Researcher: The target is a phosphatase from Gammaproteobacteria: MSARIEDSFNFRRVSPQLTTSGVVGAERLASLAEQGYRAVINLLPDSSEQAVAGEAQLVLQQGLTYHHLAVDFAQPSVADYERFCTLMDELGKARVHVHCAANYRVTAFYACYAKQRGLWSAEQAKAFIHDVWAPQGYPGWQAWFEALNEQVLIA

The starting nanobody is: QVQLQESGGGLEQPGGSLRLSCATSGVILSDYNTGWYRQAPGKQRELVATFASDGGRYYADFVEGRFTISRDNAKNTVYLQMNGLRPEDTAVYYCHAEKFDYRRDPAYPYWGQGTQVTVSS

Predicted starting complex, target first:
């Protein structure tokens, strides 16, 4: 039985301070402080079949901060992305885990953020997304990348 | 229940060709986004090609026009025609399918057990 965050669905380690994944599960969420995490950003709406009941409480009771930025998978918005960027800037060097259901929303959001902040080239950002999924198959995501002028990341 | 079974892998010379097949059951294939991923030893799984439920086709940059994905809905089969094979194409190739519903969260994808492609150096 593993309670390690690394075993979460589609887990990716971006840096010592940043990890991303899909579904984490209640048991892994409850052990985050022991692994040195300070914050969680959750992009998964509570209405999702995959949402963990009481996730905020599980995270907050460990002394971590919890940031719920629900993103509609069918029609992601630029405003959601802008809020994500603000949070990432504010969290600085804190060890953060960012998750949704499958790491689809998260990889799209972080790749755009990393490219726009000069942390990654377009090639790195594109590869990070496509290691996990192909947004080209989803019209709402095609529109979202176009709205951000980031079509190169799905070309 | 959805089942995917890959076939068509094998050993080839550089420049050679292989055709991978993914036989599906338990689905109406046109309701699914489908595709091929590959995983070389010690590397993470990476996208090769997708065939969206609406007929759109997408290829990773490294494909460079060498591979073609296709779908035969009547036979419930997805294909990957691989031409111009290179040693770096050596990997286990996995078929995947996920039910397309643009209005809901994506379901967890279904994966086959994989088929080995080996291109000699």
């Amino acid at each position: 039985m593993s309670a390690r965050i690394e075993d979460s669905f589609n887990f990716r380690r971006v840096s010592p301070q940043l990890t991303t994944s899909g579904v984490v599960g209640a048991e892994r969420l409850a052990s985050l402080a022991e692994q040195g995490y300070r914050a969680v950003i959750n992009l998964l709406p509570d209405s999702s079949e995959q949402a963990v009941a009481g996730e905020a409480q599980l995270v907050l009771q460990q002394g971590l901060t919890y940031h719920h930025l629900a993103v509609d998978f069918a029609q992601p918005s630029v405003a959601d992305y802008e809020r994500f960027c603000t949070l990432m800037d504010e969290l600085g060097k804190a060890r953060v885990h960012v998750h949704c259901a499958a790491n689809y929303r998260v990889t799209a959001f972080y790749a755009c953020y990393a490219k726009q902040r000069g942390l990654w080239s377009a090639e790195q950002a594109k590869a990070f997304i496509h290691d996990v999924w192909a947004p080209q198959g989803y019209p709402g995501w095609q529109a979202w990348f176009e709205a951000l002028n980031e079509q190169v990341l799905i070309a | 229940q959805v089942q995917l079974q890959e076939s068509g892998g094998g050993l080839e010379q550089p420049g050679g060709s292989l055709r991978l097949s993914c036989a599906t059951s338990g689905v109406i294939l046109s309701d699914y986004n489908t595709g091929w991923y590959r995983q070389a030893p010690g590397k993470q799984r990476e996208l090769v090609a997708t065939f969206a439920s609406d007929g759109g086709r997408y290829y990773a940059d490294f494909v460079e026009g060498r591979f073609t994905i296709s779908r035969d809905n009547a036979k419930n089969t997805v294909y990957l025609q691989m031409n111009g094979l290179r040693p770096e194409d050596t990997a286990v190739y996995y078929c995947h399918a996920e039910k397309f519903d643009y209005r809901r969260d994506p379901a967890y994808p279904y994966w086959g057990q994989g088929t080995q492609v080996t291109v000699s150096s």

Modeller: Every structure and binding outcome here is a computed prediction, not a measurement.

Researcher: Numbering each chain sequentially, the first step is N33H/R104P, in the binder's CDR1 and CDR3 loops. What happens?

Modeller: The starting design has no reliable placement on the target, so the old contacts are unknown. The pair scores below it. The mutant cannot be placed either, leaving the drop unexplained.

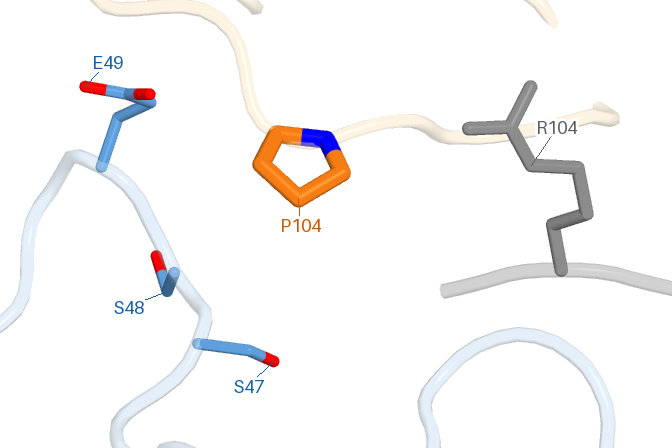
R104P near target Ser47, Ser48 and Glu49, with the old binder overlaid on the new pose, the old side chain gray, the new orange and target residues blue. In every panel, a dashed line is a polar contact in that particular model; a bond that most other predictions lack is treated as absent in the text.

Researcher: What about D105K, reversing a charge in CDR3?

Modeller: Binder Asp105 has no known partner yet. The mutation is predicted to be deleterious, again without a trustworthy pose to show why.

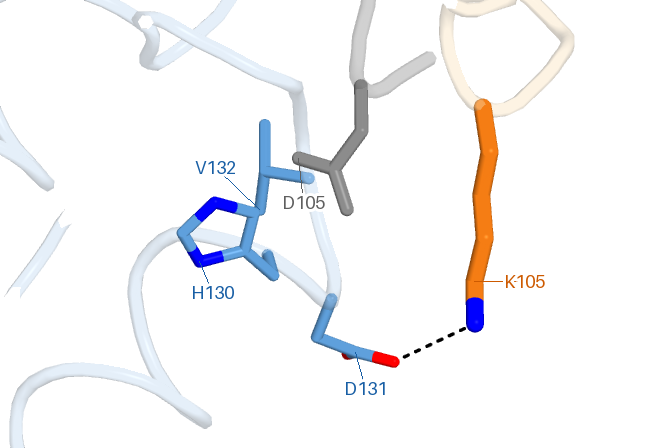
D105K near target His130, Asp131 and Val132, with the old binder overlaid.

Researcher: And Y58D/R104Y, in CDR2 and CDR3?

Modeller: Neither old residue has assignable contacts. This design is less likely to bind than the start, by the model, and its placement remains uncertain.

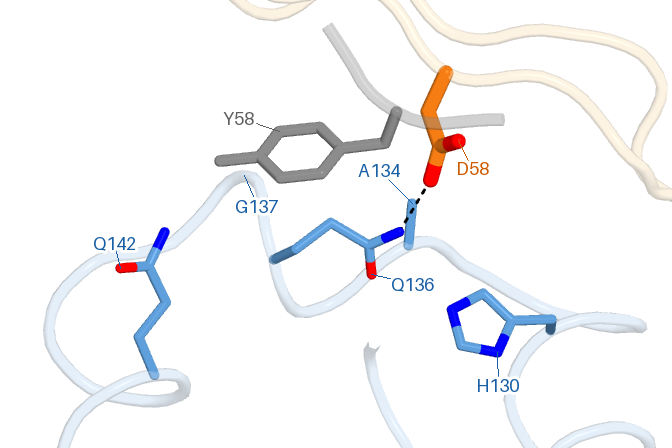
Y58D near target His130, Ala134 and Gln136.

Researcher: Y108F removes a hydroxyl in CDR3. Does that matter?

Modeller: Binder Tyr108's partners are also unknown. The change is predicted to be roughly neutral, with no dependable pose, so the start remains the running best.

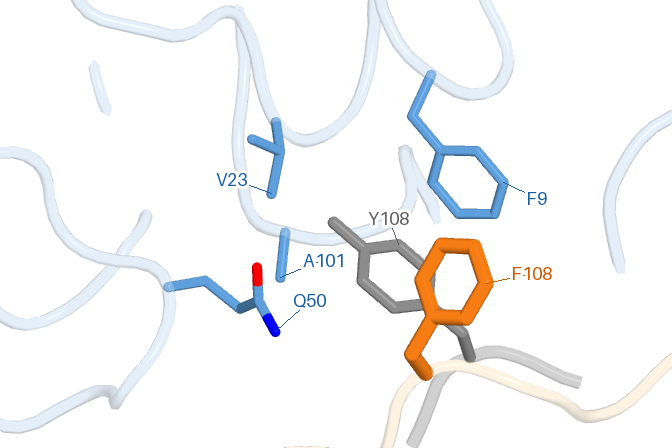
Y108F near target Phe9, Val23 and Gln50.

Researcher: F100W enlarges a CDR3 ring whose contacts are unknown. How does it fare?

Modeller: It scores far above the start and becomes the running best. A credible pose appears, with binder Trp100 against target Tyr138 and Pro139. The broad indole probably covers those rings better than phenylalanine can.

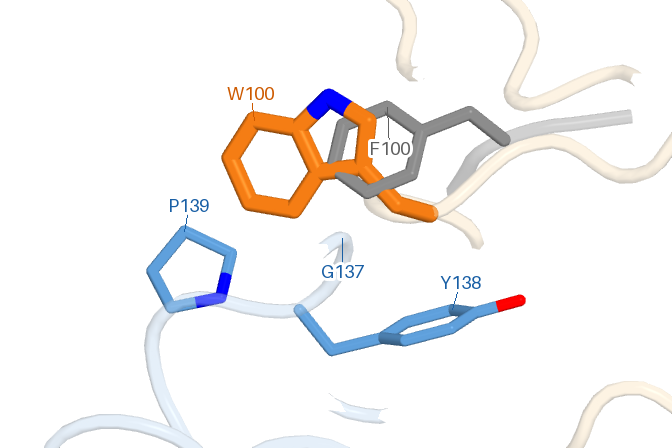
F100W near target Gly137, Tyr138 and Pro139.

Researcher: On that background, what does Y58F/Y108F do?

Modeller: Binder Tyr58 rests on target His130 and Ala134, and binder Tyr108 on target Phe9, Val23 and Gln50. The pair is predicted to be beneficial and is carried forward. The phenylalanines keep those partners except Phe9. Binder Asn33 gains a hydrogen bond to target Tyr138, and binder Trp100 reaches target Phe73 and Ala74. Rings without hydroxyls may be easier to bury, though this step cannot divide the credit.

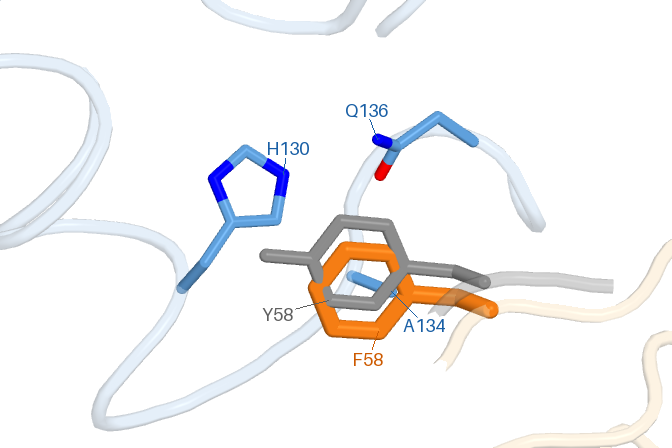
Y58F near target His130, Ala134 and Gln136.

Researcher: How about G56I/A107L, enlarging two small residues?

Modeller: Binder Gly56 has no lasting contact, while Ala107 nestles against target Ala101 and Ala102. The result is expected to be a much weaker binder. Ile56 grazes target Gln136 and Gln142, Leu107 loses contact, and binder Leu47 loses its backbone hydrogen bond with target Asp131. Leucine may be too bulky here, but either mutation could be responsible.

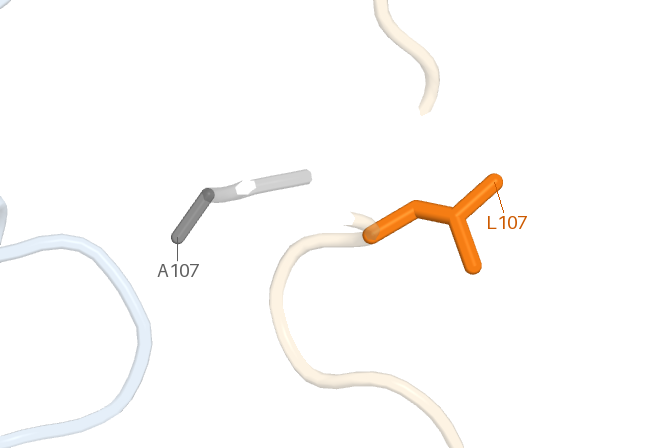
A107L with the old binder overlaid and no target residue close enough to draw.

Researcher: And F58Y/A107L?

Modeller: Binder Phe58 lies on target His130 and Ala134, and Ala107 on the target's alanine pair. This scores far below the running best. The pose shifts, Tyr58 moves to target Gln136, and Leu107 has no stable partner. Binder Asn33, Tyr37 and Arg45 lose hydrogen bonds to target Tyr138, Val132 and Arg12 respectively, suggesting that a local misfit spreads across the interface.

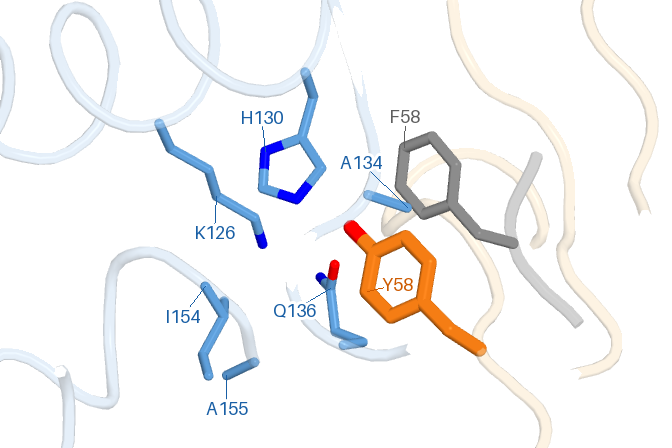
F58Y near target Lys126, His130, Ala134 and Gln136.

Researcher: What does N33I do alone?

Modeller: Binder Asn33 hydrogen-bonds to target Tyr138 and the backbone of Gly137. By the model, the mutant is far less likely to bind. It cannot be placed reliably, plausibly because isoleucine's side chain cannot supply those bonds.

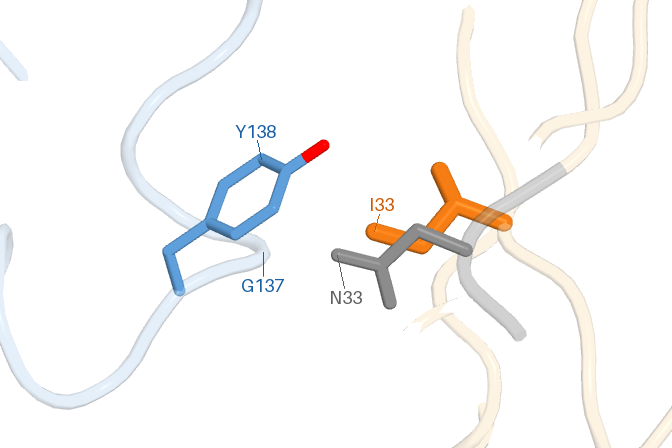
N33I near target Gly137 and Tyr138.

Researcher: And F58Y alone, at the ring touching target His130 and Ala134?

Modeller: It is predicted to be strongly deleterious. Tyr58 keeps target His130 but trades Ala134 for Gln136. Binder Gln44 gains packing and a hydrogen bond with target Arg12, while binder Asn33 and Leu47 lose their bonds to target Tyr138 and Asp131. The hydroxyl seems to displace the ring, which supports Y58F as the useful part of the earlier pair.

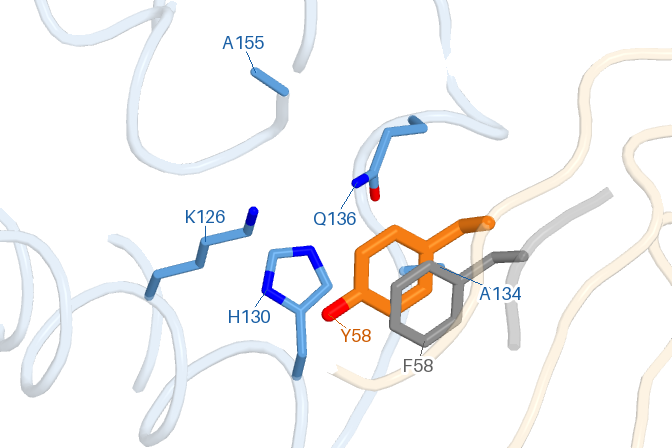
F58Y beside target His130, Ala134 and Gln136.

Researcher: What happens with N33I/A107L?

Modeller: Binder Asn33 bonds to target Gly137 and Tyr138, and binder Ala107 touches target Ala101 and Ala102. The combination scores far below the running best. No credible pose survives, which N33I alone could explain.

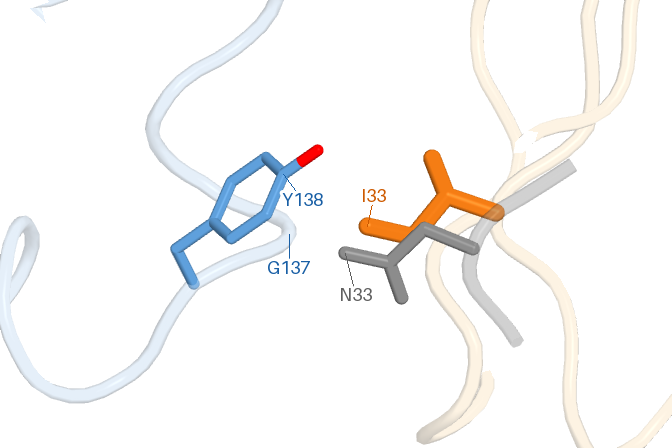
N33I beside target Gly137 and Tyr138.

Researcher: Y102S/R103S shortens two CDR3 side chains. What follows?

Modeller: Binder Tyr102 brushes target Ser47 and Ser48, while binder Arg103 lies against target Glu49 and shares a backbone hydrogen bond with it. The mutant is expected to be a stronger binder and becomes the running best. Neither serine holds a contact. Binder Trp100 moves from target Phe73 and Ala74 back to Tyr138 and Pro139, and binder Asn33 loses its bond to Tyr138. Smaller side chains may let the loop settle more comfortably.

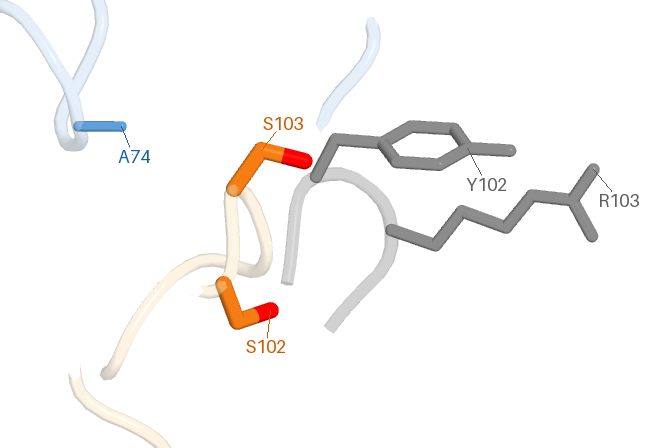
Y102S/R103S near target Ala74, with the old binder overlaid.

Researcher: With those serines in place, how does N33I/A107L fare?

Modeller: Binder Asn33 now touches target Gly137 and Tyr138, bonding to the glycine's backbone; Ala107 still meets the target alanines. The pair is predicted to be highly deleterious. Ile33 keeps the packing without the bond, and Leu107 disengages. Binder Tyr37 loses its hydrogen bond to target Tyr104, and binder Glu98 its packing against target Tyr138. Packing alone may not suffice at position 33, though A107L could share the blame.

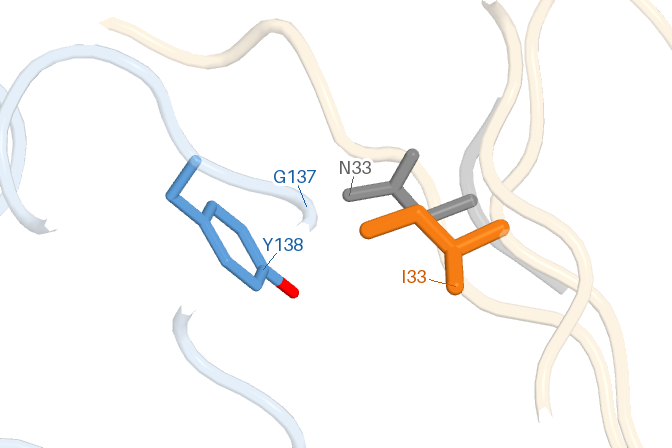
N33I with target Gly137 and Tyr138.

Researcher: And N33I/F58Y, changing that same asparagine and the ring on target His130 and Ala134?

Modeller: A much weaker binder is expected. Ile33 touches only target Tyr138, while Tyr58 keeps the ring's partners and adds target Gln136. The same binder Tyr37 and Glu98 contacts disappear. Each mutation scores poorly alone, so both probably contribute.

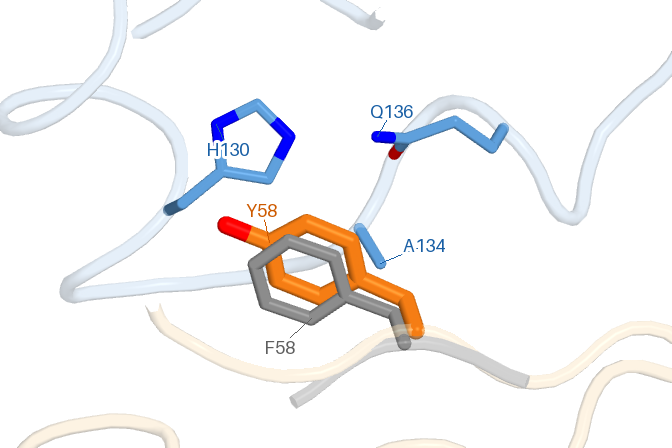
F58Y with target His130, Ala134 and Gln136.

Researcher: What about S102Y, restoring the tyrosine?

Modeller: Binder Ser102 has no persistent target contact. The reversal scores below the running best. Tyrosine finds no partner either, so the contacts do not explain the preference for serine.

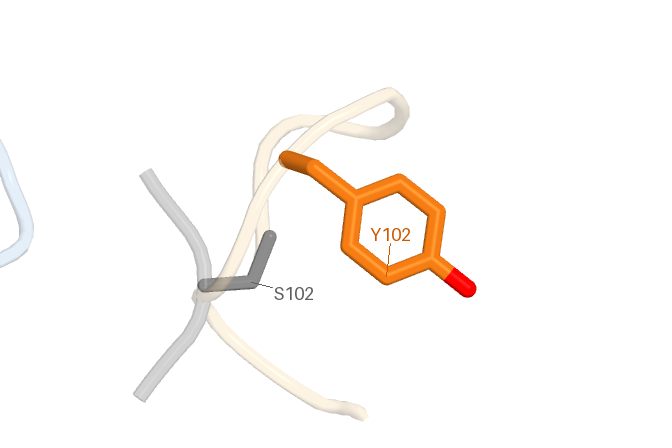
S102Y with the old binder overlaid and no target residue near enough to show.

Researcher: And G56I/S102Y, where neither old residue holds the target?

Modeller: Binding is far less likely, by the model. Ile56 skims target Gln136 and Gln142, Tyr102 meets target Ala74, and binder Leu47 gains target Ala134. However, binder Asn33, Tyr37 and Glu98 lose contacts with target Gly137, Tyr104 and Tyr138 respectively. The drop exceeds that of S102Y alone, implicating G56I, perhaps because CDR2 needs glycine's backbone freedom.

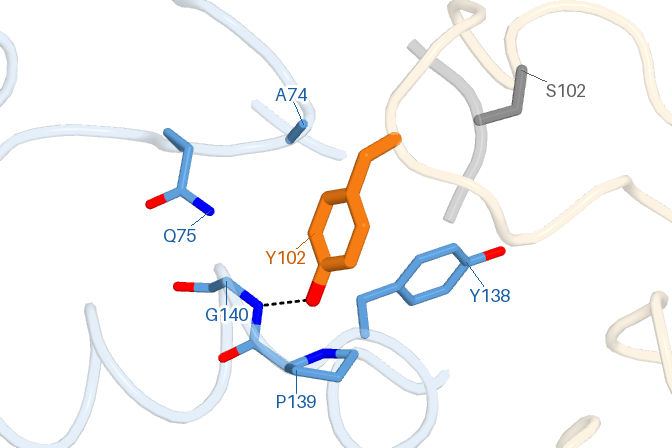
S102Y near target Ala74, Gln75, Tyr138 and Pro139.

Researcher: What does Y32F/P106V do?

Modeller: Binder Tyr32 has no stable partner, while Pro106 sits against target Phe73 and Tyr104. The pair is predicted to be severely deleterious. Phe32 stays unengaged, Val106 meets target Ala101, and the pose shifts. Despite new packing elsewhere, binder Tyr37 loses hydrogen bonds to target Tyr104 and Val132, as does binder Arg45 to target Arg12. Proline's rigid ring may shape CDR3, though its effect is not isolated.

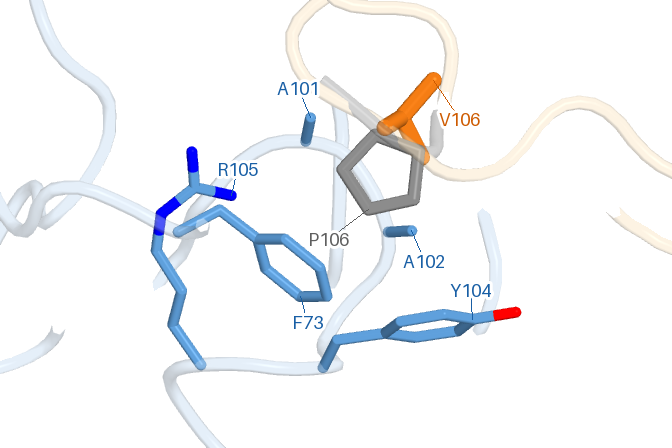
P106V near target Phe73, Ala101 and Tyr104.

Researcher: How does G56I/A107L fare on this background?

Modeller: Binder Gly56 remains free, and Ala107 rests on target Ala101 and Ala102. The design scores far below the running best. Ile56 only brushes target Gln136 and Gln142, and Leu107 grazes target Glu49. Binder Asn33 regains its bond to target Tyr138 but stops packing against Gly137, and binder Tyr37 loses its bond to target Tyr104. Added bulk again seems to unsettle the fit.

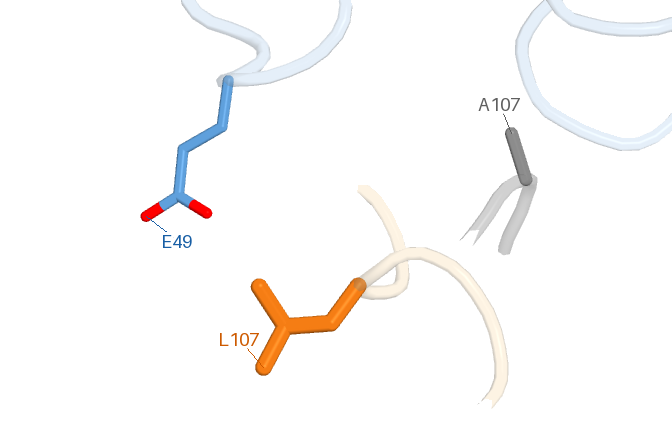
A107L near target Glu49, with the old binder overlaid.

Researcher: Which design is best overall?

Modeller: The one carrying Y58F/F100W/Y102S/R103S/Y108F, which scores far above the start and has a confidently predicted interface: QVQLQESGGGLEQPGGSLRLSCATSGVILSDYNTGWYRQAPGKQRELVATFASDGGRFYADFVEGRFTISRDNAKNTVYLQMNGLRPEDTAVYYCHAEKWDSSRDPAFPYWGQGTQVTVSS

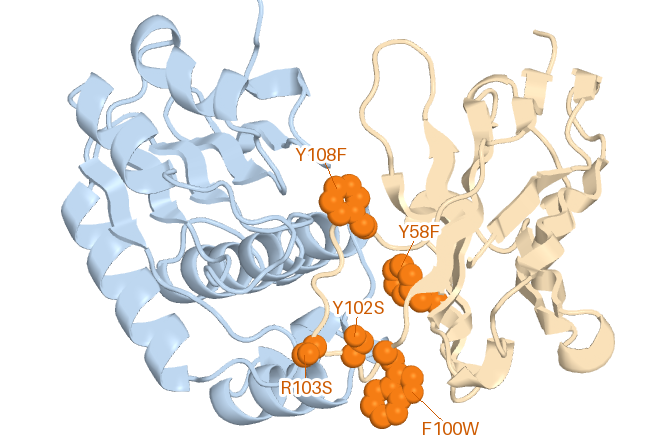
The final complex, with the target pale blue, the binder pale orange and side chains differing from the start as orange spheres.

Researcher: So what does this target want from a binder?

Modeller: The predictions favor a large aromatic, Trp100, against target Tyr138 and Pro139; a ring without a hydroxyl, Phe58, against target His130 and Ala134; and a small hydrogen-bonding side chain, Asn33, at target Gly137's backbone.

In CDR3, the favored design keeps Asp105 in a salt bridge with target Arg105, Pro106 against target Phe73 and Tyr104, and little Ala107 against target Ala101 and Ala102, while binder Glu98 bonds to target Tyr138. The framework contributes hydrogen bonds too, from Tyr37 to target Tyr104 and Val132, and from the backbones of binder Arg45 and Leu47 to target Arg12 and Asp131.

In the binder, the predictions disfavor isoleucine at 33 and tyrosine at 58 or 102. G56I, P106V and A107L also look best avoided, although each appears only alongside another mutation.